Antibody substitutions against nucleoside 2-deoxyribosyltransferase

The target is nucleoside 2-deoxyribosyltransferase: MDKKLIYIAHPFGGDDVNVKACEDLVRKLTTNCNNSYVFISPVLNFGHMYVDVDYIDGVNVCLDLLNACDGLLLANAWQTSRGCMAEYAFARAKGITIFSLKDFNL

The starting antibody Fv, numbered sequentially along each chain: VH: QVQLVESGGGLVKPGGSLRLSCVSSGFKNGFARESWVRQAPGGGLEWVANINSDIGKKYYVDSVKGRFTSSRDNTKNSLFLQLNSLRAEDTGIYYCTRNNVYFFNWGQGTLVTVSS VL: DVVLTQSPLSLPVILGQPASISCRSSQSLQSSFGSTYLNWFQQRPGQSPRRLIYKASNRDSGVPERFSGSGSGTDFTLEISRVEAEDVGIYYCMQSYSIPYTFGQGTKVEIK

All structures and binding effects described here are computed predictions, not measurements.

1. Q: What happens to binding when light-chain tyrosine 97 changes to arginine? A: Predicted binding deteriorates sharply. The tyrosine rests against target Lys20, so arginine may bring two positive charges together. The variant cannot be placed reliably, which leaves that explanation untested.

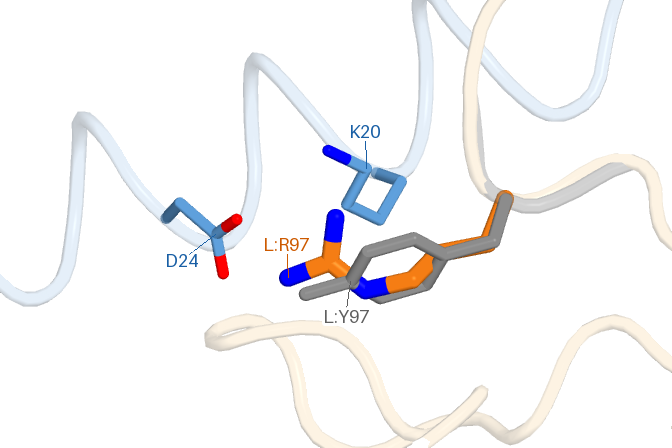
Light-chain tyrosine 97 to arginine, overlaid on the parent's pose near target Lys20 and Asp24, with the old side chain gray, the new one orange and target residues blue. Throughout, dashed lines are the polar contacts of just the one model drawn; the text counts only contacts that most of the models share.

2. Q: Is heavy-chain alanine 32 to serine, with light-chain tyrosine 37 to arginine, worth pursuing? A: No, it is predicted to bind far worse. In the parent, the alanine forms a backbone hydrogen bond with target Gly13, while the tyrosine touches target Asp16 and Lys20 and hydrogen-bonds to Glu23. No dependable structure shows which substitution does the damage.

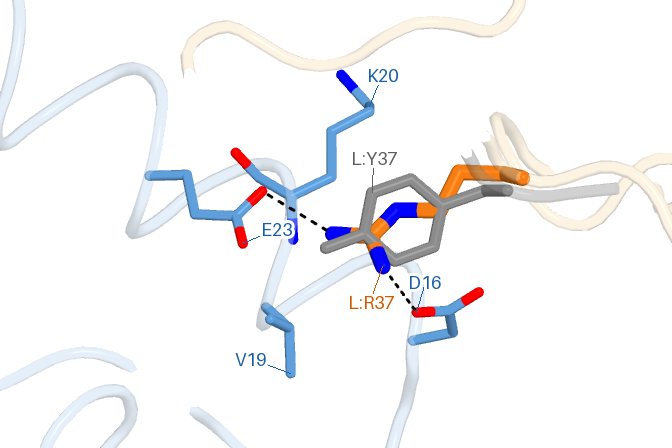
Light-chain tyrosine 37 to arginine, near target Asp16, Lys20 and Glu23.

3. Q: Do heavy-chain isoleucine 55 to leucine and valine 101 to phenylalanine weaken binding? A: Yes, in the prediction they do. The isoleucine only grazes the target, but the valine fits against target Asp16 and Val19 and bonds backbone to backbone with Gly14. A ring may crowd that spot, though the variant's pose is uncertain.

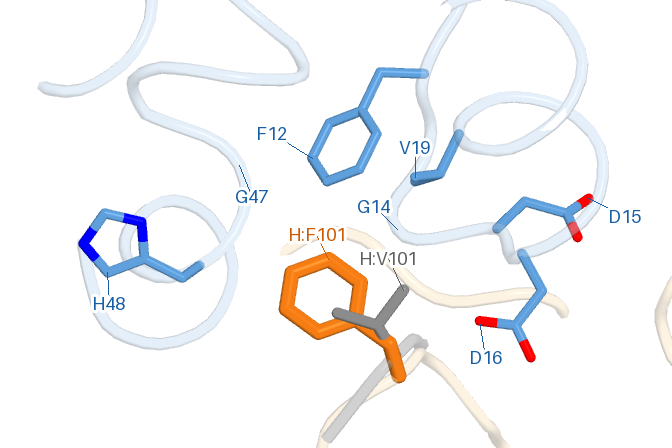
Heavy-chain valine 101 to phenylalanine, near target Gly14, Asp16 and Val19.

4. Q: Is heavy-chain aspartate 54 to leucine, with isoleucine 55 to histidine, an improvement or a regression? A: A predicted regression. Leucine gains contact with target Phe12 and Gly13, and histidine stays peripheral. Losses elsewhere may outweigh this: heavy-chain Lys28 leaves target Asp52, and light-chain Ser32 loses its backbone hydrogen bond to target Asp24.

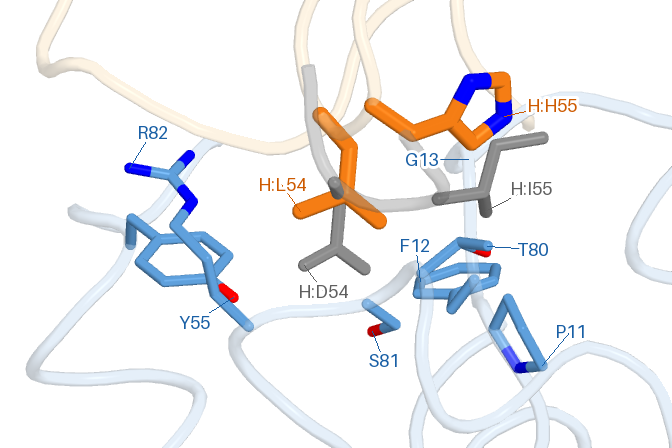
Heavy-chain aspartate 54 to leucine and isoleucine 55 to histidine, near target Phe12, Gly13 and Thr80.

5. Q: Does heavy-chain arginine 33 to valine undermine what the parent does well? A: No, predicted binding improves, and this variant becomes the parent. Valine still touches target Asp15 but gives up arginine's salt bridge to it and the backbone bond with target Gly13. Heavy-chain Asn52 now meets that glycine, so the smaller side chain may let neighboring loops settle closer.

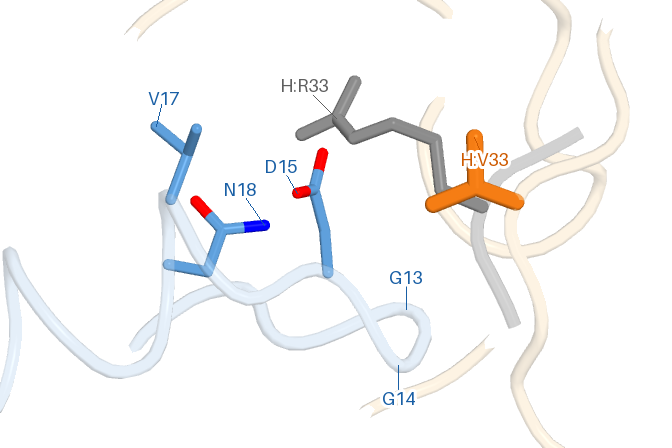
Heavy-chain arginine 33 to valine, near target Gly13 and Asp15.

6. Q: What happens to binding when light-chain phenylalanine 33 changes to valine? A: Predicted binding stays about level, and the parent is retained. Valine keeps contact with target Glu23 and Arg27 but no longer reaches Val26 or Leu44. A new hydrogen bond from heavy-chain Asp54 to the backbone of target Phe12 may compensate.

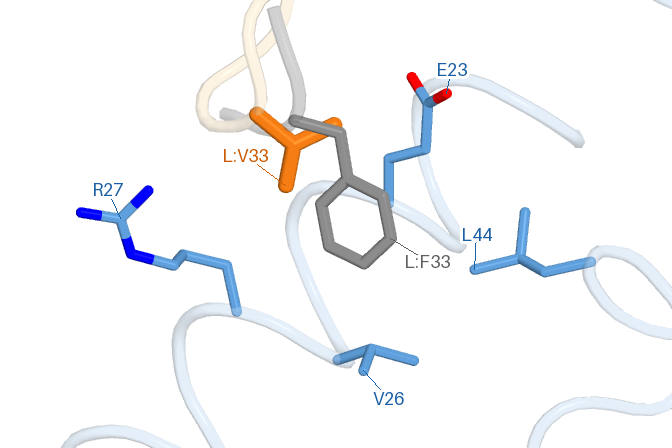
Light-chain phenylalanine 33 to valine, near target Glu23, Val26, Arg27 and Leu44.

7. Q: Is heavy-chain aspartate 54 to tyrosine, with isoleucine 55 to glutamine, worth pursuing? A: No, computed binding is far worse. In the current parent, the aspartate hydrogen-bonds with target Tyr55, Ser81, Arg82 and Gly83 and pairs with the arginine's charge. Its replacement merely leans on target Tyr55, while glutamine trades target Pro11 for Ser81. Losing the polar network is a plausible cause.

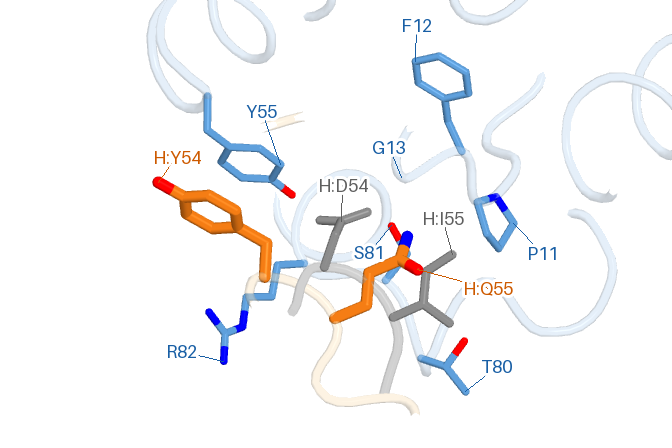
Heavy-chain aspartate 54 to tyrosine and isoleucine 55 to glutamine, near target Pro11, Tyr55, Ser81 and Arg82.

8. Q: Do heavy-chain lysine 28 to tyrosine and valine 33 to histidine weaken binding? A: Yes, the predicted loss is large. The lysine lies against target Asp52 and Val53, and the valine against target Asp15. Removing a favorable charge or restoring bulk at position 33 could hurt, but no trustworthy pose settles the matter.

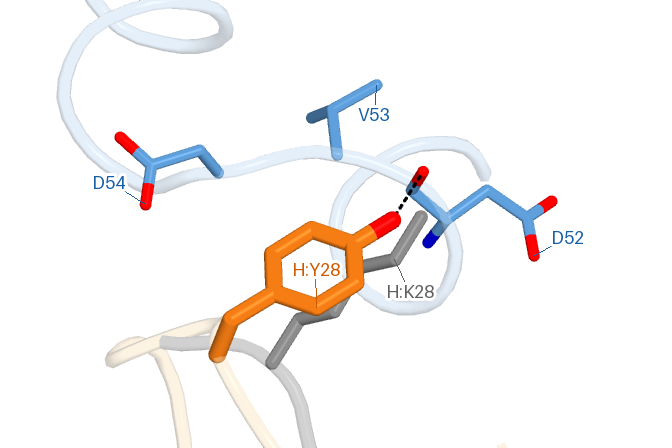
Heavy-chain lysine 28 to tyrosine, near target Asp52, Val53 and Asp54.

9. Q: Is heavy-chain phenylalanine 31 to tyrosine, with light-chain serine 32 to alanine, an improvement or a regression? A: A predicted improvement, and both substitutions carry forward. Tyrosine keeps the ring's contacts with target Phe12, Gly13, Tyr50 and Tyr55, adds Val53 and Gly58, and bonds its hydroxyl to the target backbone at Tyr55 and Val59. Alanine loses serine's side-chain bond to target Asp24 but keeps its backbone bonds. The added hydroxyl looks useful, although neither substitution is tested alone.

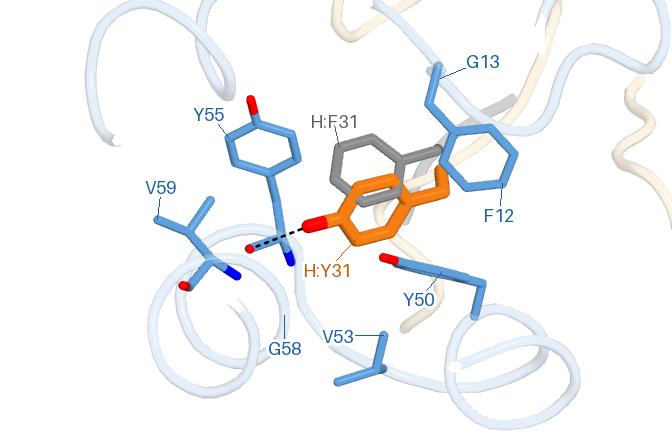
Heavy-chain phenylalanine 31 to tyrosine, near target Phe12, Tyr50, Tyr55 and Val59.

10. Q: Do heavy-chain phenylalanine 103 to tyrosine and light-chain tyrosine 37 to phenylalanine undermine the parent? A: Yes, modelled binding declines. Either ring at heavy-chain 103 only brushes target Val51. The light-chain phenylalanine adds contact with target Val19 but cannot hydrogen-bond to Glu23, which seems the likelier cost.

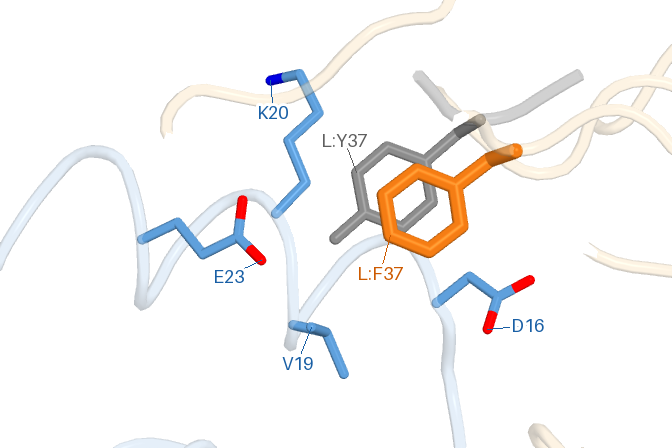
Light-chain tyrosine 37 to phenylalanine, near target Val19 and Glu23.

11. Q: What happens to binding when light-chain alanine 32 changes to valine? A: Predicted binding falls steeply. Valine keeps hold of target Arg27 and touches Glu23, but loses alanine's contact and backbone bond with target Asp24. Light-chain Ser31 and Phe33 also lose packing, suggesting that a branched side chain displaces the loop along the target helix.

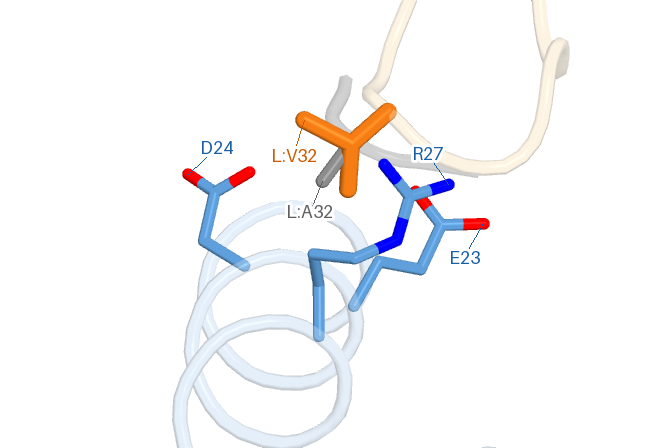
Light-chain alanine 32 to valine, near target Glu23, Asp24 and Arg27.

12. Q: Is heavy-chain tyrosine 31 to aspartate worth pursuing? A: No, it is expected to bind worse. Aspartate gains a salt bridge to target Arg82 but abandons target Phe12, Tyr50, Val53 and Gly58, along with the hydroxyl's hydrogen bonds. A charge pair apparently cannot replace a ring in this aromatic pocket.

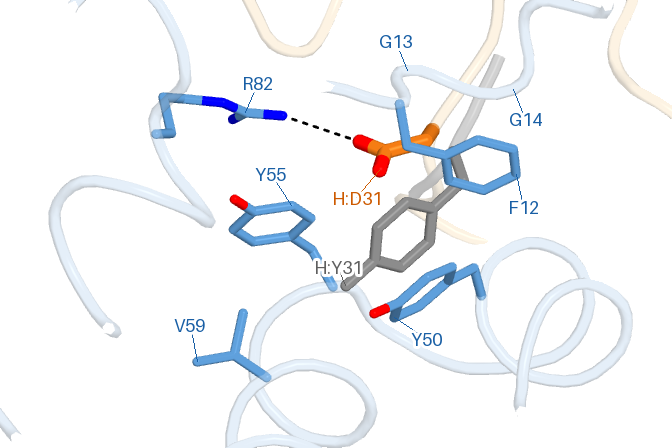
Heavy-chain tyrosine 31 to aspartate, near target Phe12, Tyr50, Tyr55 and Arg82.

13. Q: Do heavy-chain serine 53 to threonine and glycine 56 to aspartate weaken binding? A: No, they strengthen predicted binding, and both join the parent. The positions keep their backbone bonds to target Arg82 and Thr80, respectively, and aspartate adds a salt bridge to that arginine. The charge pairing may explain the gain, though threonine's share cannot be separated.

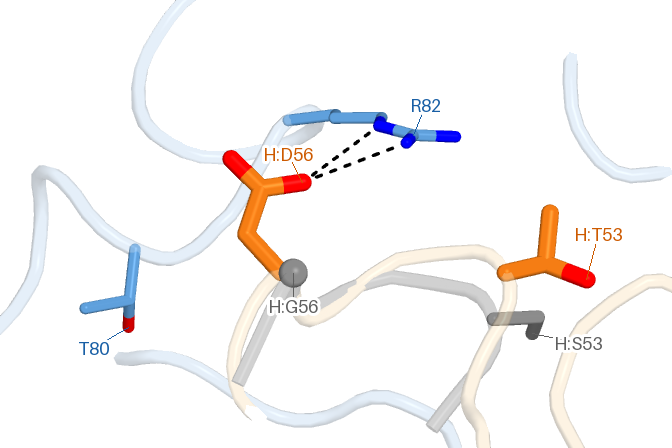
Heavy-chain serine 53 to threonine and glycine 56 to aspartate, near target Thr80 and Arg82.

14. Q: Is light-chain tyrosine 37 to aspartate, with light-chain tyrosine 101 to histidine, an improvement or a regression? A: A large predicted regression. Aspartate loses target Lys20 and Glu23 and sits near target Asp16, where repulsion is likely. Histidine loses tyrosine's hydrogen bond to target Asp15, so both substitutions may contribute.

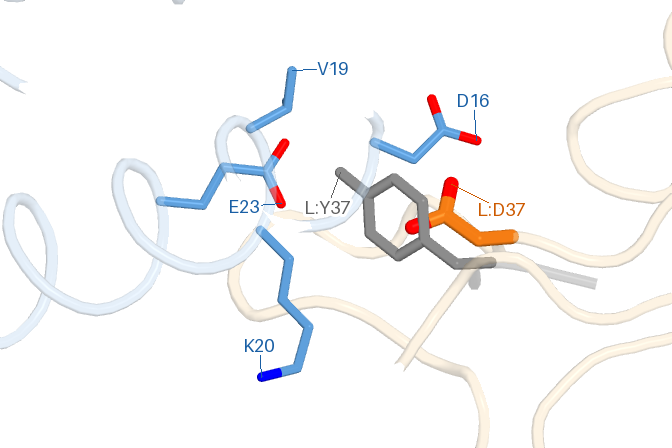
Light-chain tyrosine 37 to aspartate, near target Asp16, Lys20 and Glu23.

15. Q: Do heavy-chain asparagine 29 to aspartate and light-chain serine 31 to threonine undermine the parent? A: Yes, computed binding drops greatly. Asparagine hydrogen-bonds to the target backbone at Tyr50 and Val51. Aspartate, lacking the amide donor, instead makes a backbone bond with target Tyr55, and heavy-chain Tyr31 loses part of its hold. Threonine preserves the bond to target Glu23, so suspicion falls mainly on the aspartate.

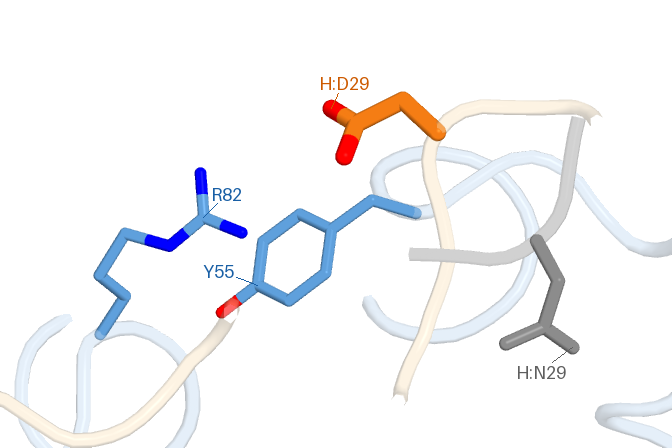
Heavy-chain asparagine 29 to aspartate, with the parent overlaid on the variant's pose, near target Tyr55 and Arg82.

16. Q: What happens to binding when light-chain tyrosine 101 changes to phenylalanine? A: Predicted binding deteriorates. Phenylalanine rests on target Val17 but loses the hydrogen bond to target Asp15. Since only a hydroxyl is removed, that bond probably matters.

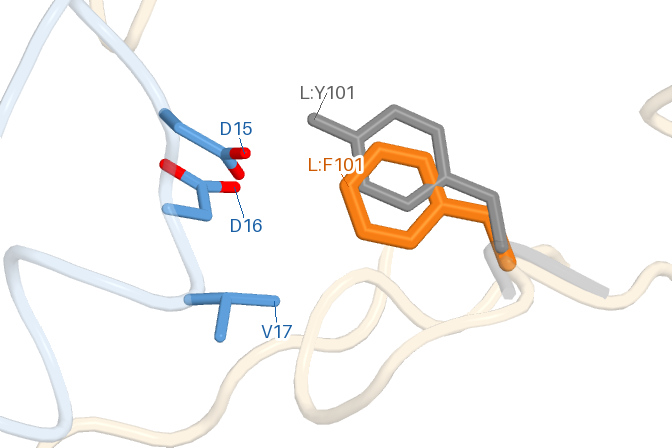
Light-chain tyrosine 101 to phenylalanine, near target Asp15 and Val17.

17. Q: Is light-chain phenylalanine 33 to glutamate, with tyrosine 37 to tryptophan, worth pursuing? A: No, modelled binding is worse. Glutamate gives up hydrophobic contact with target Val26 and Leu44 and approaches the like charge of target Glu23. Tryptophan reaches target Val19 but loses the bond to Glu23. Either change could be responsible.

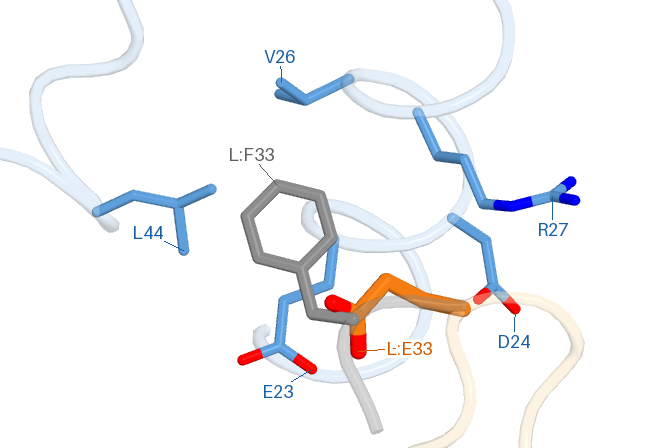
Light-chain phenylalanine 33 to glutamate, near target Glu23, Val26 and Leu44.

The best design is variant 13, predicted to bind far better than the start, with a confidently modelled interface. It carries heavy-chain phenylalanine 31 to tyrosine, arginine 33 to valine, serine 53 to threonine and glycine 56 to aspartate, plus light-chain serine 32 to alanine.

Its sequence: VH: QVQLVESGGGLVKPGGSLRLSCVSSGFKNGYAVESWVRQAPGGGLEWVANINTDIDKKYYVDSVKGRFTSSRDNTKNSLFLQLNSLRAEDTGIYYCTRNNVYFFNWGQGTLVTVSS VL: DVVLTQSPLSLPVILGQPASISCRSSQSLQSAFGSTYLNWFQQRPGQSPRRLIYKASNRDSGVPERFSGSGSGTDFTLEISRVEAEDVGIYYCMQSYSIPYTFGQGTKVEIK

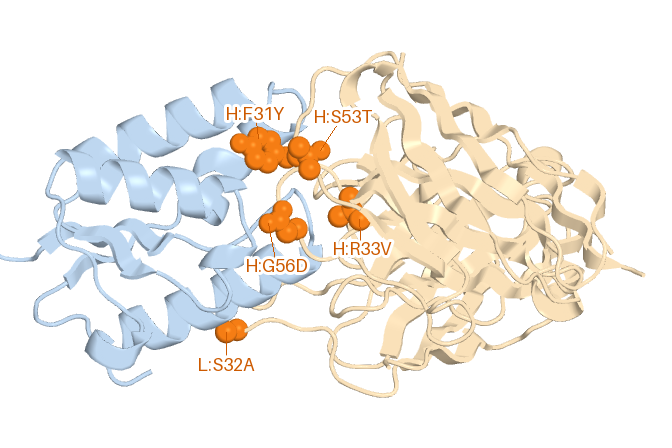
The final complex, with the target pale blue, the binder pale orange and side chains that differ from the start as orange spheres.

On the heavy chain, the predictions favor tyrosine at 31, filling the pocket lined by target Phe12, Tyr50 and Tyr55, and asparagine at 29, bonding to the nearby target backbone. They prefer compact valine to arginine at heavy-chain 33. They also favor heavy-chain Asp54 and Asp56, alongside Thr53, facing the target's stretch from Thr80 to Gly83.

On the light chain, they favor tyrosines at 37 and 101, whose hydroxyls reach target Glu23 and Asp15, and a small residue such as alanine at 32. Light-chain 33 accepts either phenylalanine or valine. The predictions argue against removing those hydroxyls, branching at light-chain 32, and placing like charges beside target Asp16, Lys20 or Glu23. Preferences drawn from paired substitutions or uncertain poses remain the most tentative.